The target is the acid stress protein IbaG from Chlamydiota.

Target sequence: MSIILEIKKTLKCALPDSEIYILDPRNDQTHLEAIVISPLFINLSLVKQHRIVMQPLNEHFKEGLHALALKTYTPDEWKKRQKDGD

Starting nanobody, numbered sequentially along the chain: QVQLVESGGGLVQPGGSLRLSCAASGISFIKVIVGWYRQAPGKQRELVARSGITGTTIYADSVKGRFTISRDNDKSTVYLQMNSLKPEDTAVYYCNIHRVDLDTGKPYDSWGQGTQVTVSS

Backbone model:
Amino acid sequence: MSIILEIKKTLKCALPDSEIYILDPRNDQTHLEAIVISPLFINLSLVKQHRIVMQPLNEHFKEGLHALALKTYTPDEWKKRQKDGD
Amino acid sequence: QVQLVESGGGLVQPGGSLRLSCAASGISFIKVIVGWYRQAPGKQRELVARSGITGTTIYADSVKGRFTISRDNDKSTVYLQMNSLKPEDTAVYYCNIHRVDLDTGKPYDSWGQGTQVTVSS
Repeated sequence: MSIILEIKKTLKCALPDSEIYILDPRNDQTHLEAIVISPLFINLSLVKQHRIVMQPLNEHFKEGLHALALKTYTPDEWKKRQKDGD
Repeated sequence: QVQLVESGGGLVQPGGSLRLSCAASGISFIKVIVGWYRQAPGKQRELVARSGITGTTIYADSVKGRFTISRDNDKSTVYLQMNSLKPEDTAVYYCNIHRVDLDTGKPYDSWGQGTQVTVSS
């Protein structure tokens, strides 16, 4: 199982009603980007949102993940971003 | 302390109905995911139904159309309406609340003691 699938699985367990996109722009499986959309993030600071995503990934960073660039959104923020991109 | 107490299980004939209830204490139903799981002897616990933070529901394929999850946030209670019961639905049914500690980011699951559902002629 790829590290991308493992990260998605870990995050889905921690945030079951989230949408999760993992990108590997360097194609090296160690410098990844993640977009996590969750209703849990409503009215939370970005620091708390990022902590919620990063806490369950601590073991992956010990096992070969070197970097994760993270973006977090509420569902409304994500929907608005997609409309603005049109 | 979070406590979950299930009720409503029992013995029922195939085609019958049961309504499970799960009363929670010590927890607010704000930003929590609630669900029902079941475990038959010798098998792993499996998801039956889940209600997300915004009320979106998910059902196992084996129960879709027959079971309905609902929640009453004011009473901190979760329900599972089980219709058209089959022998393969026989299991211990567990209530689950999934939440995240907003200060640490750590996810937590709270489980009830389980209630037996037996579908047998």

Every structure and change in binding described here is computed, not measured.

Are leucine in place of the binder's Thr54 and isoleucine in place of Leu102 likely to strengthen binding? Thr54 rests on target Pro39, and Leu102 on target Leu40 and Leu44. No, they probably weaken it, so the starting design remains the parent sequence. The mutant has no reliable pose, leaving the cause unclear.

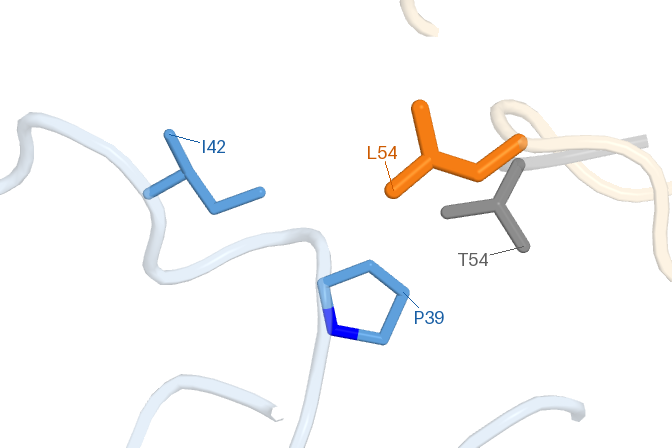
Leucine at binder position 54, overlaid on the parent pose near target Pro39 and Ile42, with the old side chain gray, the new orange and target residues blue. Each close-up shows one of several predicted models, with close polar atoms joined by dashes; a bond that most other predictions lack is treated as absent in the text.

Which label fits lysine in place of the binder's Thr104 with aspartate in place of Gly105: beneficial, detrimental or neutral? Both old residues graze target Arg51 and Gln55, and Gly105 also brushes Ile52. Strongly detrimental, by prediction. No dependable pose emerges, but the loop may need glycine's flexibility or tolerate the new charges poorly.

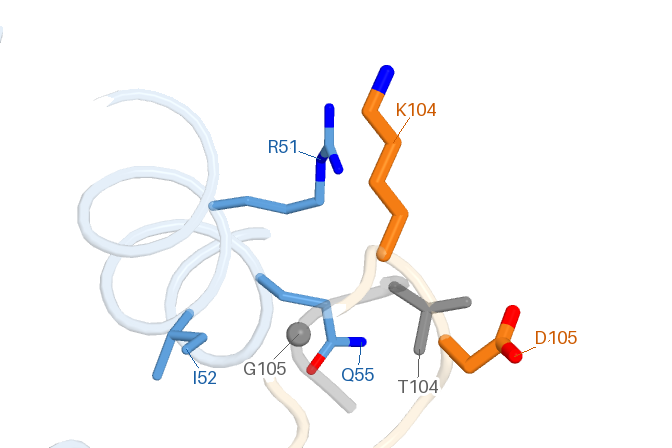
Lys104 and Asp105 overlaid on the parent pose, beside target Arg51, Ile52 and Gln55.

What do threonine in place of the binder's Ile33 and asparagine in place of Asp103 do? Ile33 lies against target Pro16 and Asp17, while Asp103 forms a salt bridge with target Lys48 and a backbone hydrogen bond to Arg51. They leave predicted binding about unchanged and are not kept. Thr33 still meets Pro16 and hydrogen-bonds to Asp17, while Asn103 hydrogen-bonds to Lys48 and retains the Arg51 link. The new polar contacts may offset the lost salt bridge.

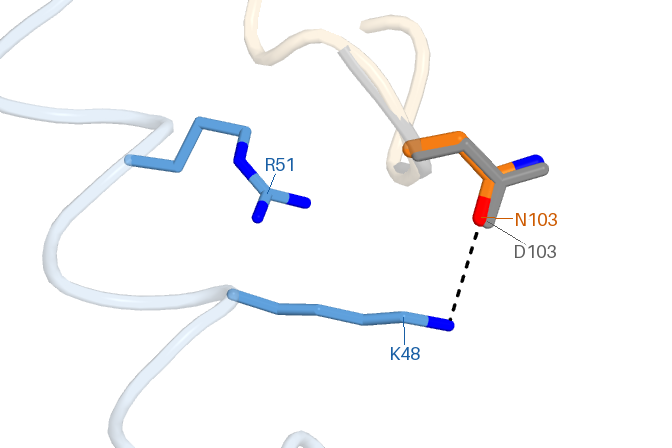
Asparagine in place of Asp103, with target Lys48 and Arg51.

Is a mutant with phenylalanine in place of the binder's Ile33 and glutamine in place of Arg50 better, worse or the same? Both old residues touch target Pro16, Ile33 also meets Asp17, and Arg50 hydrogen-bonds to the Pro16 backbone. Better, as modelled, and it becomes the parent sequence. Phe33 adds target Leu15 to its contacts. Gln50 stays on Pro16 without the hydrogen bond, and binder His98 gains one to the backbone of target Cys13. The ring plausibly covers this loop more fully, though neither swap is tested alone.

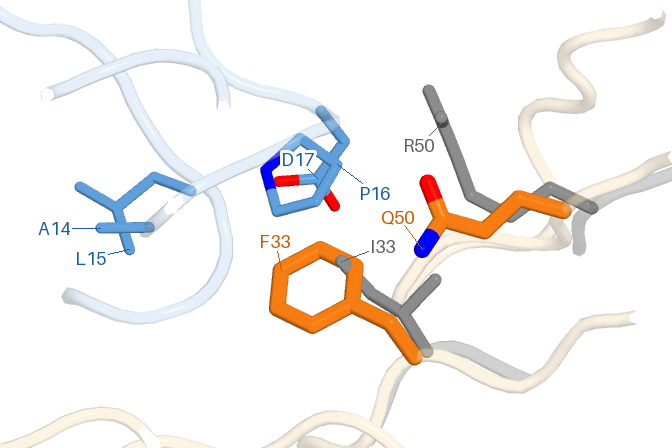
Phe33 and Gln50 beside target Ala14, Leu15, Pro16 and Asp17.

In which direction do leucine in place of the binder's Val100 and histidine in place of Asp103 push binding? Val100 nestles against target Leu40 and Ile52, and Asp103 engages target Lys48 and Arg51. Sharply downward, in the prediction, so the parent sequence stands. The pose is uncertain. Since an earlier mutant tolerates asparagine at 103, crowding by either larger side chain seems likelier than lost charge alone.

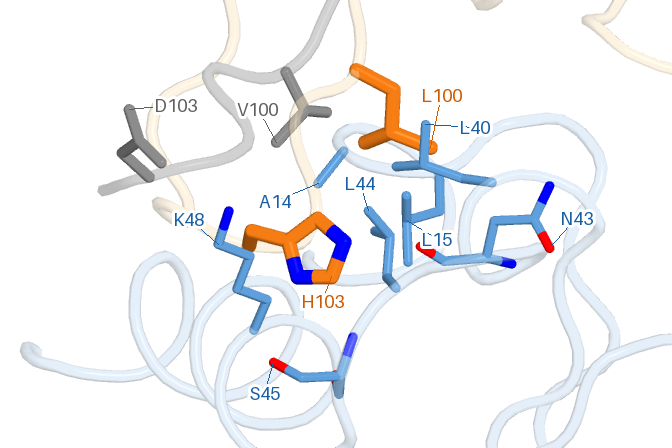
Leu100 and His103 overlaid on the parent pose, with target residues including Leu40, Leu44 and Lys48.

Are tyrosine in place of the binder's Phe33 and tyrosine in place of Pro107 likely to strengthen binding? Phe33 covers target Leu15, Pro16 and Asp17, while Pro107 only skims target Gln55. Yes, likely, and both swaps carry forward. Tyr33 gives up Leu15 but hydrogen-bonds to Asp17. Tyr107 reaches target Ala14 and Pro56 and hydrogen-bonds to the backbone of target Ile52. Pairing a broad ring with a hydroxyl appears to suit both sites, even though binder His98 loses its contacts with Cys13 and Pro16.

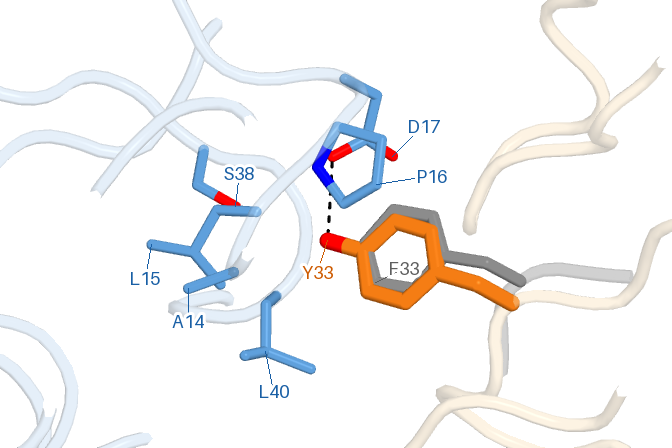
Tyrosine in place of Phe33, with target Ala14 through Asp17, Ser38 and Leu40.

Is it beneficial, detrimental or neutral to put tryptophan in place of the binder's Tyr33, alanine in place of Val34, arginine in place of Gln50 and threonine in place of Ile58? Tyr33 meets target Pro16 and Asp17, Gln50 and Ile58 touch Pro16, and Val34 has no lasting contact. The prediction is beneficial, making this the parent sequence. Trp33 spans target Leu15, Pro16, Asp17 and Leu40 and keeps the Asp17 hydrogen bond. Arg50 rests on Pro16, while Ala34 and Thr58 make no persistent contact. Tryptophan's wider reach is a plausible explanation, but the four swaps share the credit.

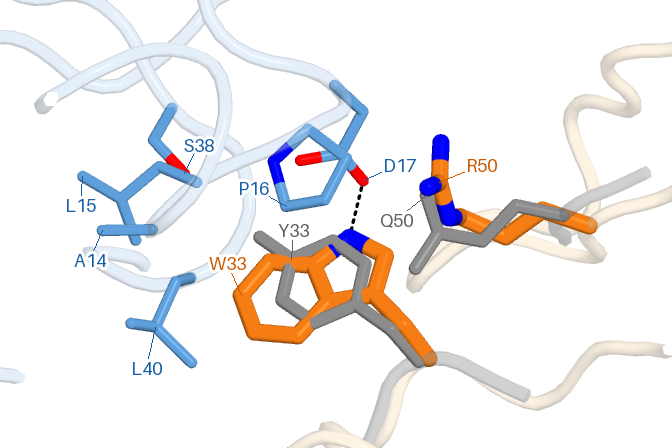
Trp33 and Arg50 with target Ala14 through Asp17, Ser38 and Leu40.

What happens with glycine in place of the binder's Lys31, threonine in place of Trp33, arginine in place of Thr54 and proline in place of Tyr107? On the target, Lys31 hydrogen-bonds to the Leu40 and Ile42 backbones, Trp33 spans Leu15 through Asp17 and Leu40, Thr54 touches Pro39, and Tyr107 meets Ala14, Leu15, Ile52 and Pro56. Predicted binding is badly impaired, and the swaps are dropped. Gly31 loses its hold, Thr33 keeps only Pro16 and Asp17, and Pro107 only Ala14. Arg54 adds Ile42, apparently too little to compensate.

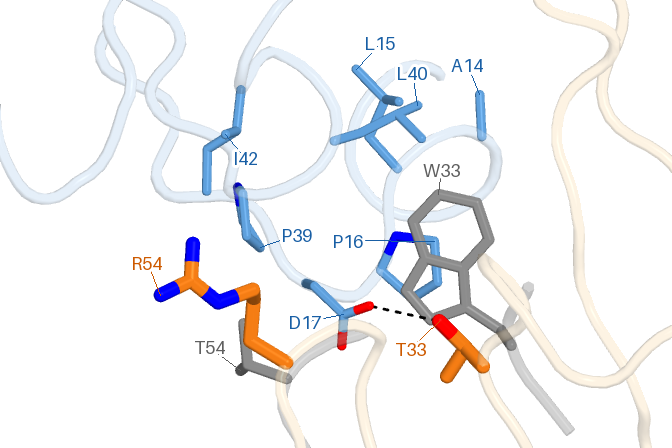
Thr33 and Arg54 among target residues including Pro16, Asp17, Pro39 and Ile42.

How does a mutant with valine in place of the binder's Trp33 and proline in place of Tyr107 compare with the parent sequence? Both rings touch target Leu15, and they hydrogen-bond to target Asp17 and Ile52, respectively. It is predicted to be much worse. Val33 touches only Asp17 and Pro107 only Ala14, with both hydrogen bonds gone. This supports the value of the two rings as a pair, without separating their contributions.

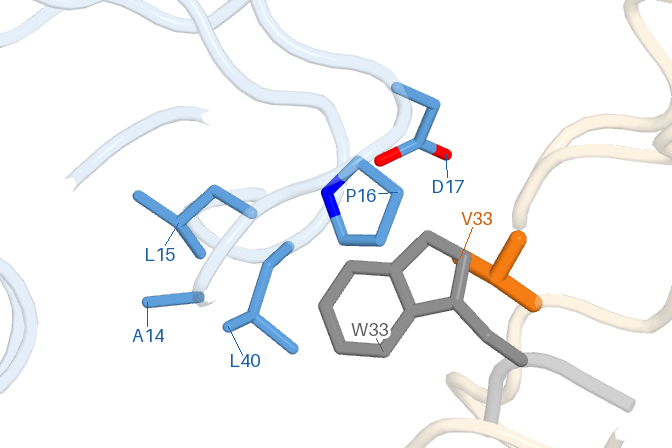
Valine in place of Trp33, with target Ala14 through Asp17 and Leu40.

Which way do arginine in place of the binder's Gly52 and valine in place of Thr54 move binding? Gly52 sits lightly by target Asp17, and Thr54 against target Pro39. Steeply downward, as computed. Arg52 leans on Asp17 without forming a salt bridge, and Val54 keeps Pro39. Binder Ile53 shifts from Pro39 to Leu40, and binder Leu102 loses Leu40, suggesting that arginine's bulk may disturb the neighboring fit.

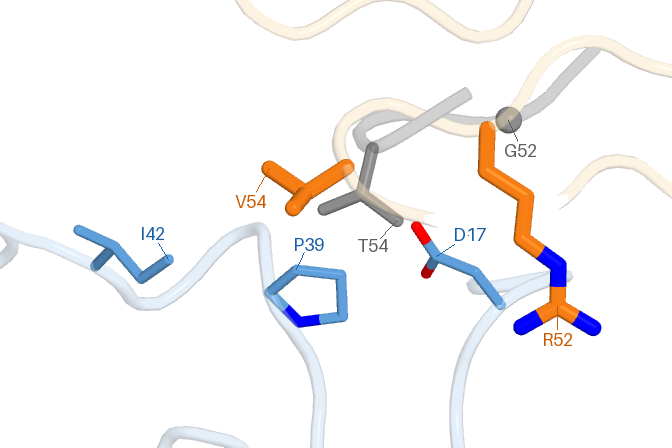
Arg52 and Val54 beside target Asp17, Pro39 and Ile42.

Is binding likely to strengthen with arginine in place of the binder's Lys31, valine in place of Trp33, tyrosine in place of His98 and arginine in place of Tyr107? On the target, Lys31 holds Leu40 and Ile42, Trp33 and Tyr107 flank Leu15, and His98 touches Pro16 and hydrogen-bonds to the Ala14 backbone. No, it probably weakens greatly. New contacts cannot be trusted here, though removing both rings again is a plausible cause.

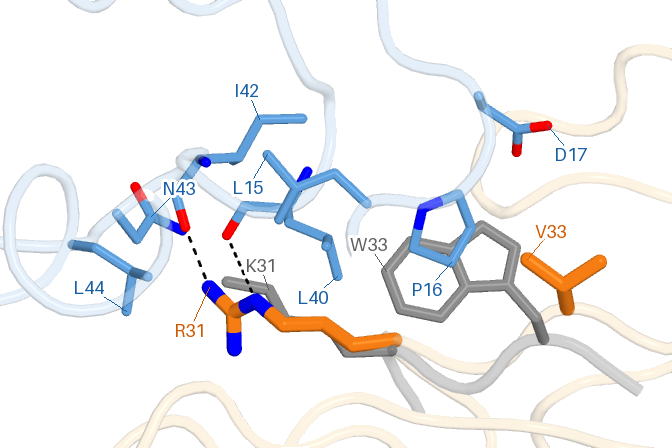
Arg31 and Val33 with target residues including Pro16, Asp17, Leu40 and Ile42.

How would you label histidine in place of the binder's Arg50 with tryptophan in place of Leu102? Arg50 touches target Pro16, and Leu102 lies on target Leu40 and Leu44. Highly detrimental, according to the prediction. No convincing pose results. Tryptophan may be too bulky for the leucine patch, but histidine could also be responsible.

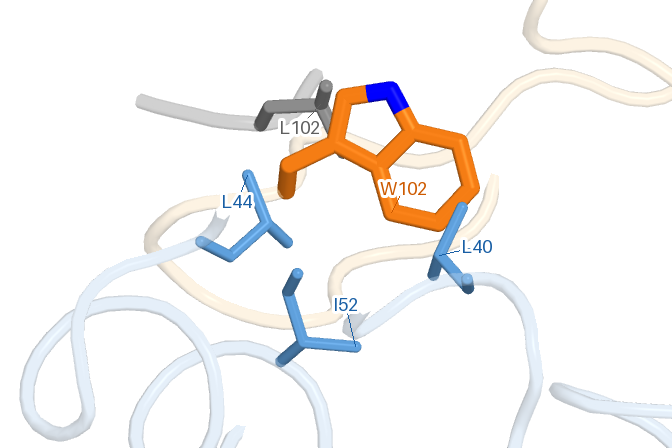
Trp102 overlaid on the parent pose, near target Leu40, Leu44 and Ile52.

What do threonine in place of the binder's Arg50 and leucine in place of Ile53 do to binding? Arg50 meets target Pro16, while Ile53 presses on target Pro39 and hydrogen-bonds through its backbone to Asp17. They are expected to impair it severely. With the pose unsettled, one can only infer that threonine may be too short or leucine differently shaped from what the site needs.

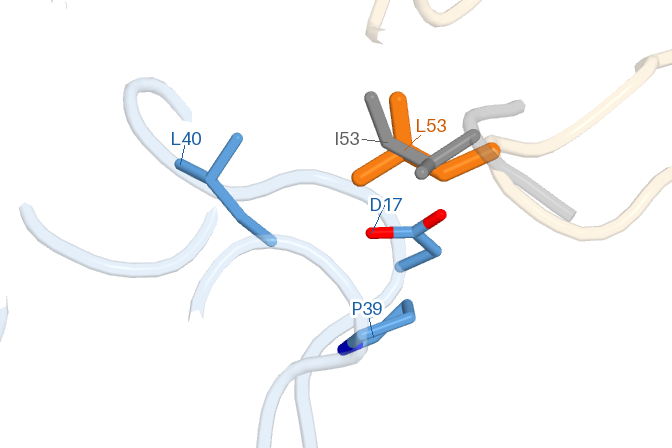
Leucine in place of Ile53, with target Asp17, Pro39 and Leu40.

Is a mutant with lysine in place of the binder's Thr54 and glutamine in place of Asp103 better, worse or the same? Thr54 touches target Pro39, and Asp103 engages target Lys48 and Arg51. About the same in predicted binding, so the parent sequence is retained. Lys54 adds target Ile42, while Gln103 keeps the Arg51 backbone bond but loses the salt bridge. Binder Val100 and Leu102 each shed a contact and binder Thr56 gains one, so the changes may cancel.

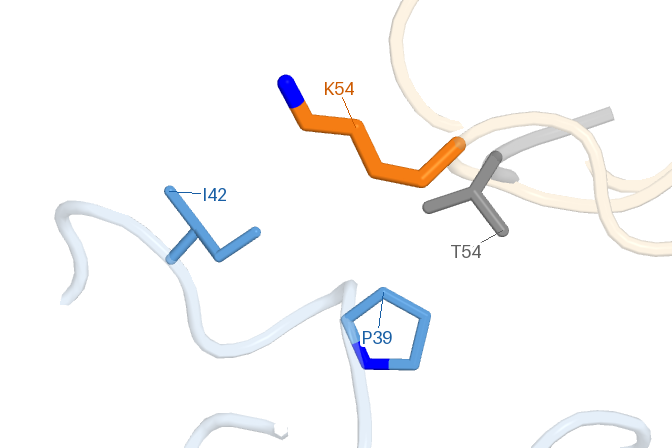
Lysine in place of Thr54, beside target Pro39 and Ile42.

Where do serine in place of the binder's Ile53 and glycine in place of Leu102 send binding? Ile53 contacts target Asp17 and Pro39, and Leu102 covers target Leu40 and Leu44. Far downward, in the model. Ser53 merely grazes Asp17, Gly102 hardly reaches target Lys48 and Ile52, and binder Trp33 loses Leu40. The small residues probably leave nonpolar target surface uncovered.

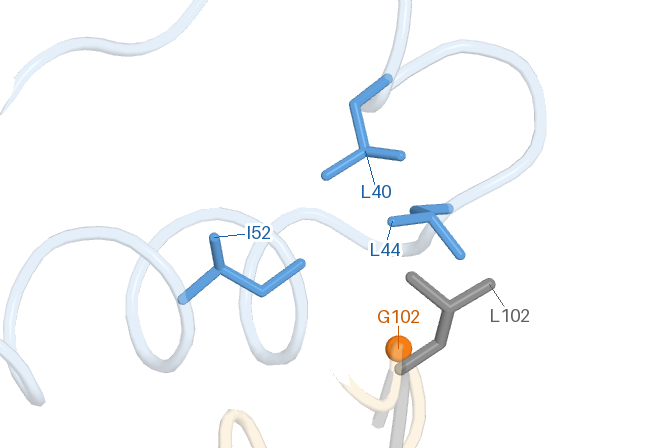
Glycine in place of Leu102, with target Leu40, Leu44 and Ile52.

Are valine in place of the binder's Trp33, phenylalanine in place of His98, glutamine in place of Leu102 and arginine in place of Tyr107 likely to strengthen binding? Together, the old residues cover target Ala14 through Asp17, Leu40, Leu44, Ile52 and Pro56. No, they probably weaken it greatly, and none is kept. There is no trustworthy pose, but the swaps remove much nonpolar bulk, and phenylalanine cannot make histidine's side-chain hydrogen bonds.

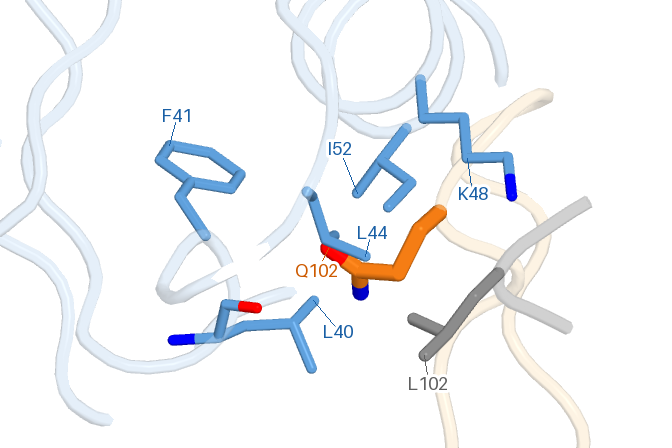
Gln102 overlaid on the parent pose, among target Leu40, Phe41, Leu44, Lys48 and Ile52.

The best design overall differs from the start by Trp33, Ala34, Thr58 and Tyr107, with Arg50 restored. It is predicted to bind far better, with a confidently modelled interface.

Final sequence: QVQLVESGGGLVQPGGSLRLSCAASGISFIKVWAGWYRQAPGKQRELVARSGITGTTTYADSVKGRFTISRDNDKSTVYLQMNSLKPEDTAVYYCNIHRVDLDTGKYYDSWGQGTQVTVSS

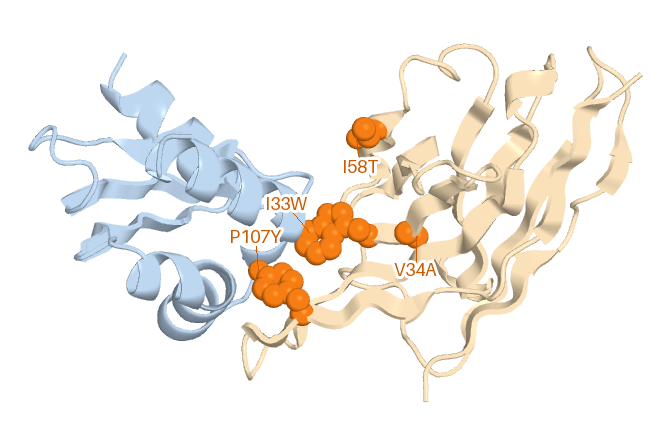
The final complex, with the target pale blue, the binder pale orange and side chains that differ from the start as orange spheres.

The predictions favor large aromatic side chains that can also hydrogen-bond at two binder positions: tryptophan at 33, spanning target Leu15 through Asp17 and Leu40, and tyrosine at 107, reaching target Ala14, Leu15, Ile52 and Pro56. They also favor keeping the medium-sized nonpolar binder residues Ile53, Val100 and Leu102 against target Pro39, Leu40, Leu44 and Ile52, and binder Lys31 and His98 for their hydrogen bonds to the target backbone.

There appears to be more latitude at binder position 50, with arginine or glutamine, and at 103, where the salt bridge to target Lys48 seems dispensable in mutants that retain the backbone bond to Arg51. Because swaps always come in groups, each preference is an inference. The predictions argue against removing the two rings, reshaping Ile53 or Leu102, and replacing the binder's Gly52 or Gly105 with charged residues.